Q: The target is a DUF721 domain-containing protein from Luteibaculum oceani.

Its sequence is: MLFTLSIKRQNSEPLGAVIKRLLKAYRLNDKYYKVAIEEEWKQLMGPLITKHTESIYYKEGKLVIKLSSAVLRQELSFGKEKIMRSINKALGEPIIKTVELR

The starting minibinder is: MSEKERRLEILKKIVDPLLEEARETVKELDTYENFRKWAKQYKQLLIIYMIATGKEIDVQKELAKREKLYRESLKKRRAETGESPEES

Predicted starting complex, target first:
């Protein structure tokens, strides 16, 4: 009960503060950003590249994208910094520091 | 029910009323800057909801729906006051 009340929004508390506390309390930051990056990746690359995306890993600034096509991996490797900047811009935070294509 | 499933169920019960409140709050926003701040928070709630439930949500489609509703609401409110809508 007390945990639920402390998570549940107080009448005057800003929603952003509640969201921040929730992400911290449930240790969701890396899992949250992984999902957020997946959503931005779909938007940025489109359905074909997304279909060839086997997995996305994110932890503490490191983004690793596993691709099922060596051709796509090679083509996208030339644009890793642009990919990073585009996703960070879309998220509004510089949460990606490095990108690895595998 | 496993501990992980119980924790996720509690998380969903916390997020559901926050989503409902956010959907009501968007009707009160008067600037596009405030809508953008709201949309960031709403997207965060949707992502947490997807984590808690395992459900897939088309986040971009949902956000586009909310932006359309916001613009329609703002246009109606400003027509009642004689103001022109902000540039979209």
């Amino acid at each position: 009960m007390l945990f639920t009340l402390s998570i549940k929004r107080q009448n005057s508390e800003p929603l952003g503060a509640v969201i921040k506390r929730l992400l911290k309390a449930y240790r969701l930051n890396d899992k949250y950003y992984k999902v957020a990056i997946e959503e931005e990746w779909k938007q940025l690359m489109g359905p074909l590249i997304t279909k060839h995306t086997e997995s996305i890993y994110y932890k503490e600034g490191k983004l690793v994208i596993k691709l099922s096509s060596a051709v796509l991996r090679q083509e996208l490797s030339f644009g890793k910094e642009k990919i990073m900047r585009s996703i960070n811009k879309a998220l509004g935070e510089p949460i990606i520091k490095t990108v690895e294509l595998r | 029910m496993s501990e992980k499933e119980r924790r996720l169920e509690i998380l969903k019960k916390i997020v559901d009323p926050l989503l409902e409140e956010a959907r009501e709050t968007v009707k009160e926003l008067d600037t596009y800057e405030n809508f953008r701040k709201w949309a960031k928070q709403y997207k965060q709630l949707l992502i947490i909801y997807m984590i808690a439930t395992g459900k897939e949500i088309d986040v971009q489609k949902e956000l586009a729906k909310r932006e359309k509703l916001y613009r329609e609401s703002l246009k109606k409110r400003r027509a009642e006051t004689g103001e022109s809508p902000e540039e979209s």

A: Every structure and outcome here comes from comparing computed models of the interface, not from measurement.

Q: What does E21D+I47Q do to the binder?

A: It is predicted to destabilize the complex severely, so the starting design remains the template. There, binder E21 forms a salt bridge with target R9, and I47 on helix 2 rests against target Y32, V35 and A36. Shortening the acid and putting a polar amide on that hydrophobic patch could both hurt, but the variant has no reliable pose to inspect.

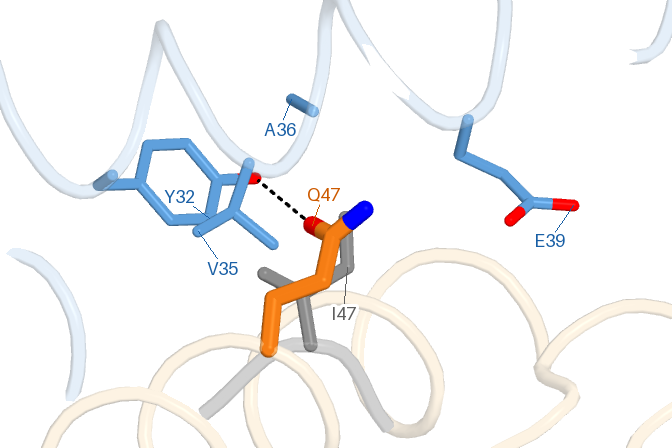
I47Q is shown with target Y32, V35, A36 and E39, the old side chain in gray, the new in orange and target residues in blue. These views use one predicted model apiece and draw its polar contacts as dashes; only those that persist from model to model count as bonds in the text.

Q: How about R7H+V15Y?

A: This variant underperforms badly in silico. In the template, these helix 1 residues only graze the target, R7 at Y26 and V15 at L22. A bulky tyrosine might crowd that edge, though without a dependable placement of the binder this is conjecture.

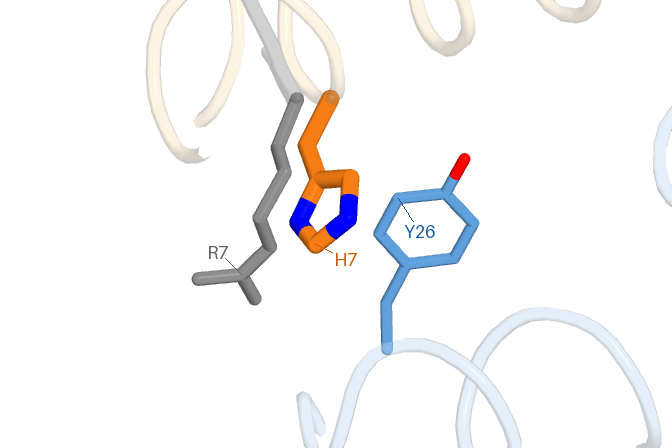
R7H appears beside target Y26, with the variant laid onto the template's pose.

Q: And I10T+Q41N?

A: The pair is predicted to stabilize the complex and becomes the template. Binder position 10 still brushes target Y26, and the shorter amide at 41, on helix 2, still meets target L15 and I19. Binder L18 loses its contact with target L15, so the contacts do not explain the gain.

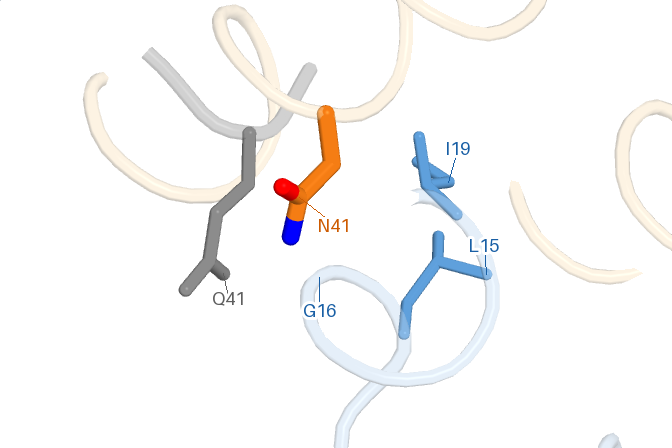
Q41N is shown with target L15, G16 and I19.

Q: What happens with E21Q+E24D+I51T?

A: It underperforms the template in silico. Neither glutamate has a steady target partner in this template, whereas I51 on helix 2 lies against target K31, Y32 and V35. The smaller, more polar threonine loses V35, the pose shifts, and binder N41 leaves target I19. Poorer hydrophobic coverage is a plausible cause.

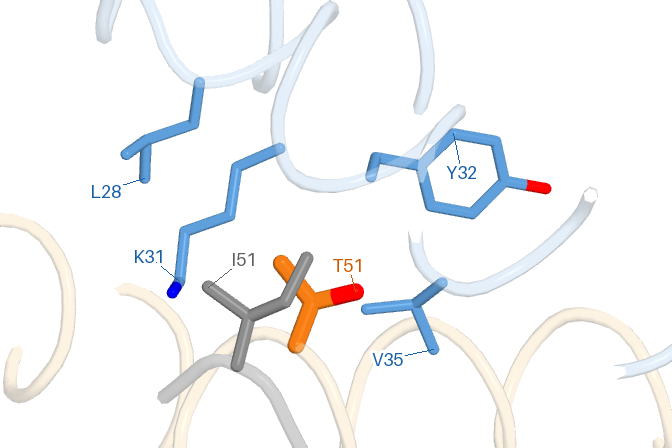
I51T is shown among target L28, K31, Y32 and V35.

Q: What comes of S84P+S88N?

A: Predicted stability is essentially unchanged, and the template stays. Both positions lie in the binder's tail, with no lasting target contact before or after. Binder L11 loses its contact with target L22, at no evident cost.

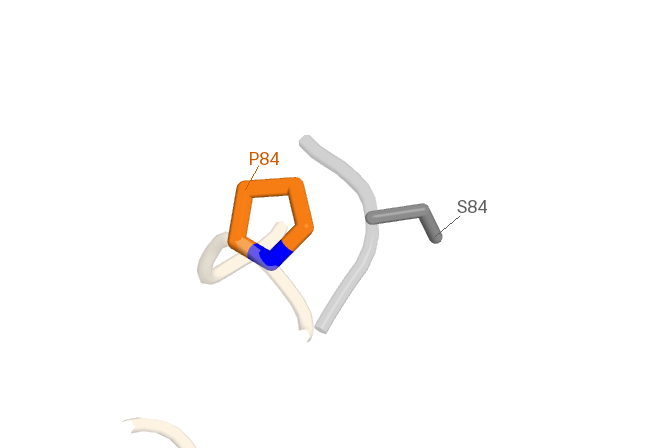
S84P is shown with the old binder laid onto the new pose and no target residue near enough to draw.

Q: How does E28L+I47P+V59Y fare?

A: It is predicted to destabilize the complex. Binder position 28 stays off the target, P47 keeps the isoleucine's partners, and position 59 on helix 3 still meets target E39. However, the pose shifts, and binder Q44 trades its packing and hydrogen bond with target Y32 for a backbone hydrogen bond. Proline may distort helix 2, although its effect is not isolated.

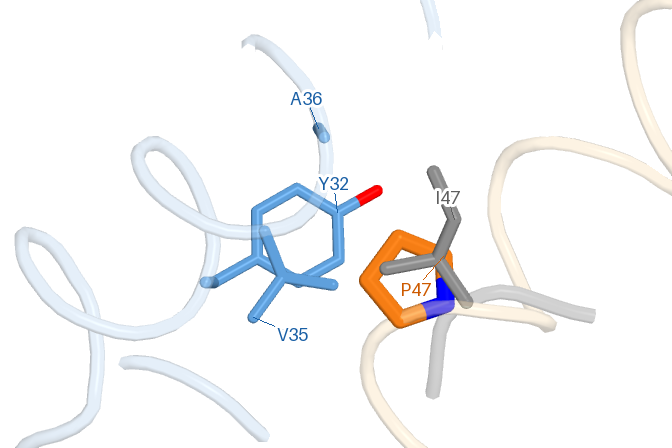
I47P faces target Y32, V35 and A36.

Q: What about E21I+I47V?

A: In silico it underperforms by a wide margin. Binder I21 gains contacts with target F3, T4 and I7, while V47, one carbon smaller than isoleucine, keeps target Y32 and V35 but loses A36. Either swap could be responsible, and new contacts evidently do not guarantee a gain.

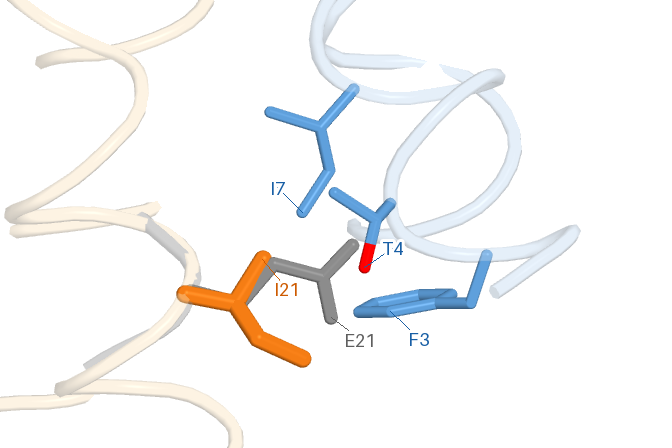
E21I appears with target F3, T4 and I7, the old binder laid onto the new pose.

Q: And E24Q+I47V?

A: This also underperforms in silico, though less severely. Binder position 24 has no steady target contact either way, and V47 again loses target A36. The repeat suggests that isoleucine's reach matters, and that E21I may add its own penalty in the previous variant.

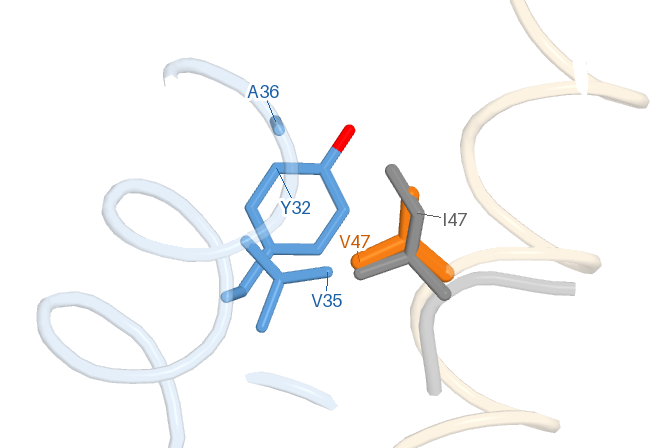
I47V is shown against target Y32, V35 and A36.

Q: What does E28Q+W38A do?

A: It outperforms the template in silico, and both swaps carry forward. Neither position holds a target contact before or after, but helix 1 engages more fully: binder I14 reaches target I7, L18 regains target L15, and E21 recovers its salt bridge with target R9. Removing a bulky tryptophan from helix 2, or a charge from helix 1, may let the helices settle differently.

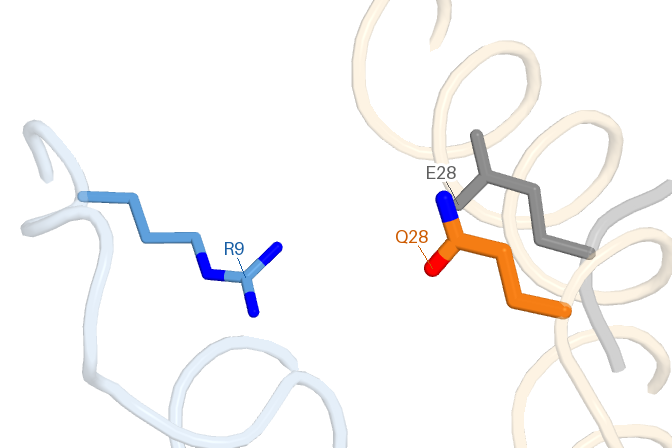
E28Q is shown with target R9.

Q: How about L18Q+Q44Y?

A: The pair is predicted to destabilize the complex strongly. Binder Q18 still touches target L15, but offers a polar group to a leucine. On helix 2, Y44 keeps target I19 and Y32 and adds L2, yet lacks the glutamine's hydrogen bond to Y32. The pose shifts and binder L11 comes off target L22 and Y26, which probably contributes.

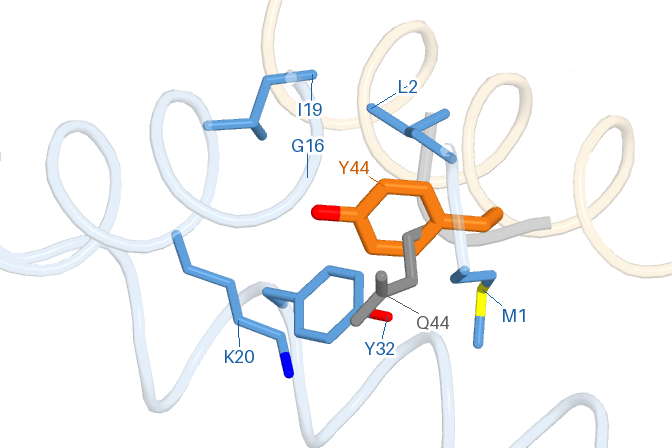
Q44Y is shown with target residues including L2, I19 and Y32.

Q: What is the effect of V15I+I57R?

A: The variant underperforms in silico. Binder position 15 still only skims target L22, and loop position 57 loses its light touch on target E39, with no salt bridge from the arginine. Elsewhere, binder E56 pairs with target K31, but I14 loses target I7 and I48 loses target L22. The lost hydrophobic packing may outweigh the gains.

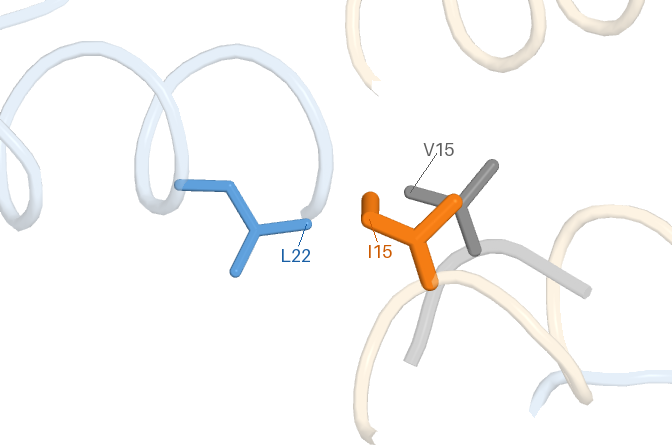
V15I appears next to target L22.

Q: And L11Y+Q44Y?

A: These swaps are predicted to destabilize the complex greatly. In the template, binder L11 nestles against target L22 and Y26, and Q44 hydrogen-bonds to target Y32. The variant yields no trustworthy pose, so it is only an inference that the rings are too large for these sites.

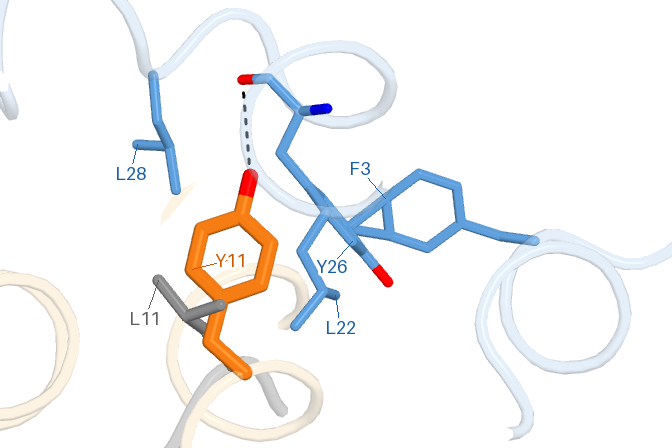
L11Y is shown with target F3, L22, Y26 and L28.

Q: What happens with I14P+E21N?

A: It underperforms the template in silico. Binder I14 spans target I7, L22 and Y26, whereas proline keeps only L22, and N21 gives up the salt bridge with target R9. Proline also lacks the backbone hydrogen that a helix uses for bonding, so it may unsettle helix 1.

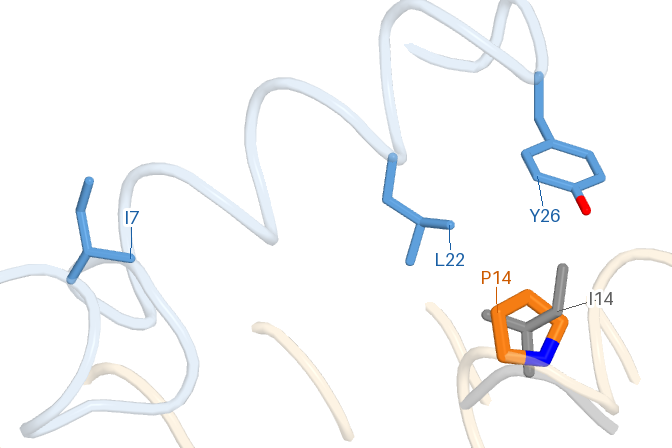
I14P is shown with target I7, L22 and Y26.

Q: How does I14F+I51Y compare?

A: It is predicted to destabilize the complex. Despite their size, both rings lose partners: binder F14 drops target Y26, and Y51 drops target Y32 and V35, keeping K31. Binder Q44 also loses its hold on target Y32. Isoleucine's branched shape seems to fit these surfaces better.

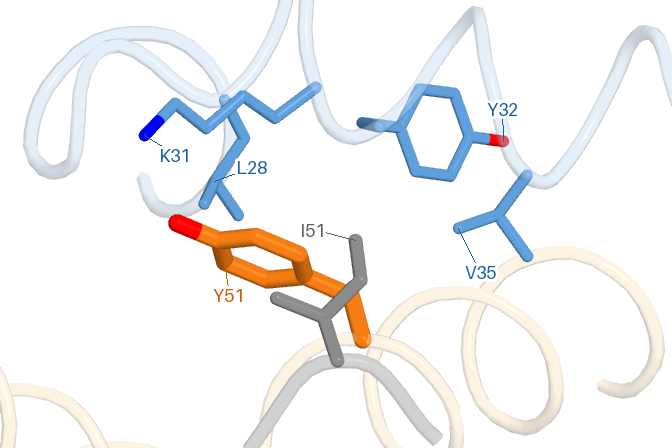
I51Y is shown among target L28, K31, Y32 and V35.

Q: What about L19M+A22N+L69V?

A: This variant is predicted to stabilize the complex and becomes the template. Binder positions 19 on helix 1 and 69 on helix 3 have no steady target contact, and 22 only grazes target L15, before and after. Binder I48 gains target Y32, while I14 loses target I7 and L45 loses target L15. These mixed changes offer no clear explanation.

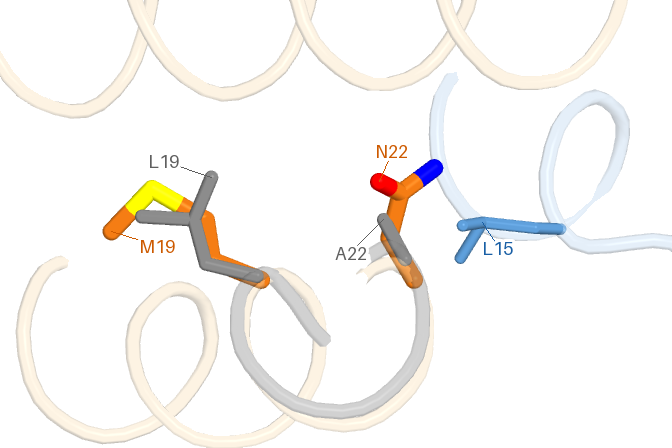
A22N and L19M are shown with target L15.

Q: And M19L+Y42I?

A: It underperforms heavily in silico. Neither position engages the target in either form, so contacts do not account for it. Undoing the methionine or removing the ring from helix 2 might disturb the binder's own packing.

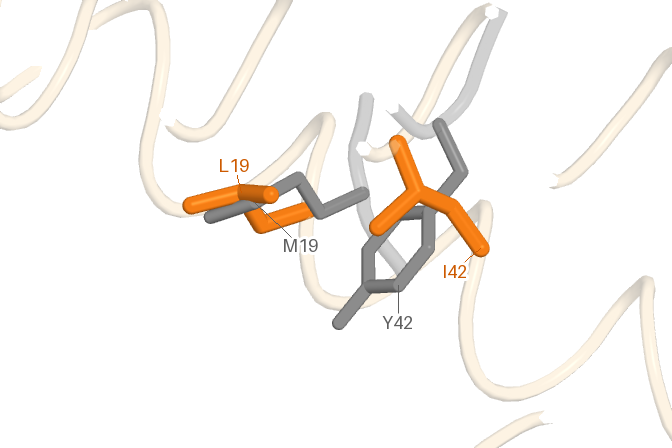
M19L and Y42I are shown with no target residue close enough to draw.

Q: What does I14V+Q44Y+Q60E do?

A: It is predicted to destabilize the complex sharply. Binder V14 keeps target L22 but loses Y26. Y44 stays on target I19 and Y32 and adds a hydrogen bond to target E93, while position 60 on helix 3 still meets target Q43. Every variant containing Q44Y fares very poorly, which casts suspicion on it, though it never appears alone.

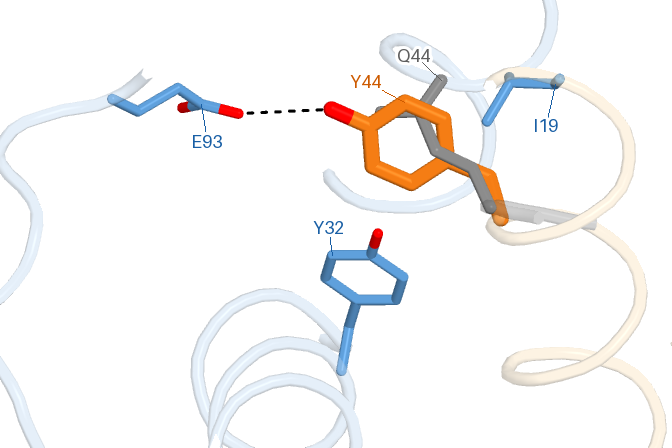
Q44Y is shown with target I19, Y32 and E93.

Q: Which design comes out best overall?

A: The template carrying I10T+L19M+A22N+E28Q+W38A+Q41N+L69V. It far outperforms the starting design in silico, and its interface is predicted with confidence.

Its sequence is: MSEKERRLETLKKIVDPLMEENRETVKQLDTYENFRKAAKNYKQLLIIYMIATGKEIDVQKELAKREKVYRESLKKRRAETGESPEES

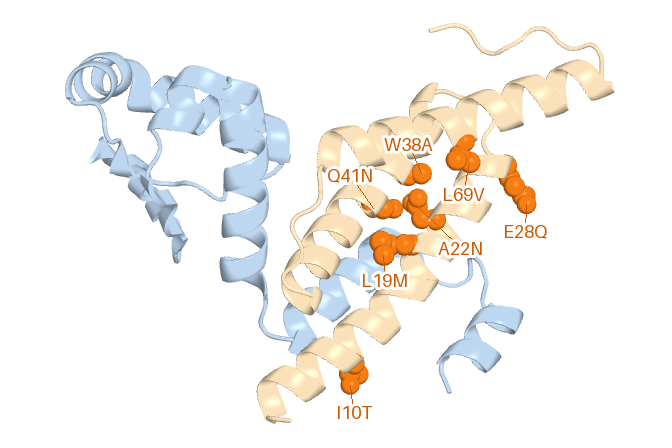
The whole final complex is shown with the target in pale blue, the binder in pale orange and side chains that differ from the start as orange spheres.

Q: What does this target want from a binder?

A: The predictions favor aliphatic side chains along the target's hydrophobic helical surface. On binder helix 1, L11 and I14 cover target L22 and Y26, and L18 covers target L15 and V18. On helix 2, L45 meets target I19, I48 meets target L22, L23 and Y32, and I47 and I51 share target Y32 and V35, with I47 also reaching A36.

They also favor amides at binder 41 and 44, with N41 against target L15 and I19 and Q44 against target I19 and Y32. Alongside, binder K43 forms a salt bridge with target E40, while V59 and Q60 rest on target E39 and Q43.

Variants with aromatic rings at binder 11, 14, 44 or 51, prolines in the contacting helices, or smaller or more polar residues at 14, 18, 47 or 51 all underperform in silico, although each carries other swaps too. The predictions favor keeping that core intact and varying the positions around it, where most of the retained swaps lie.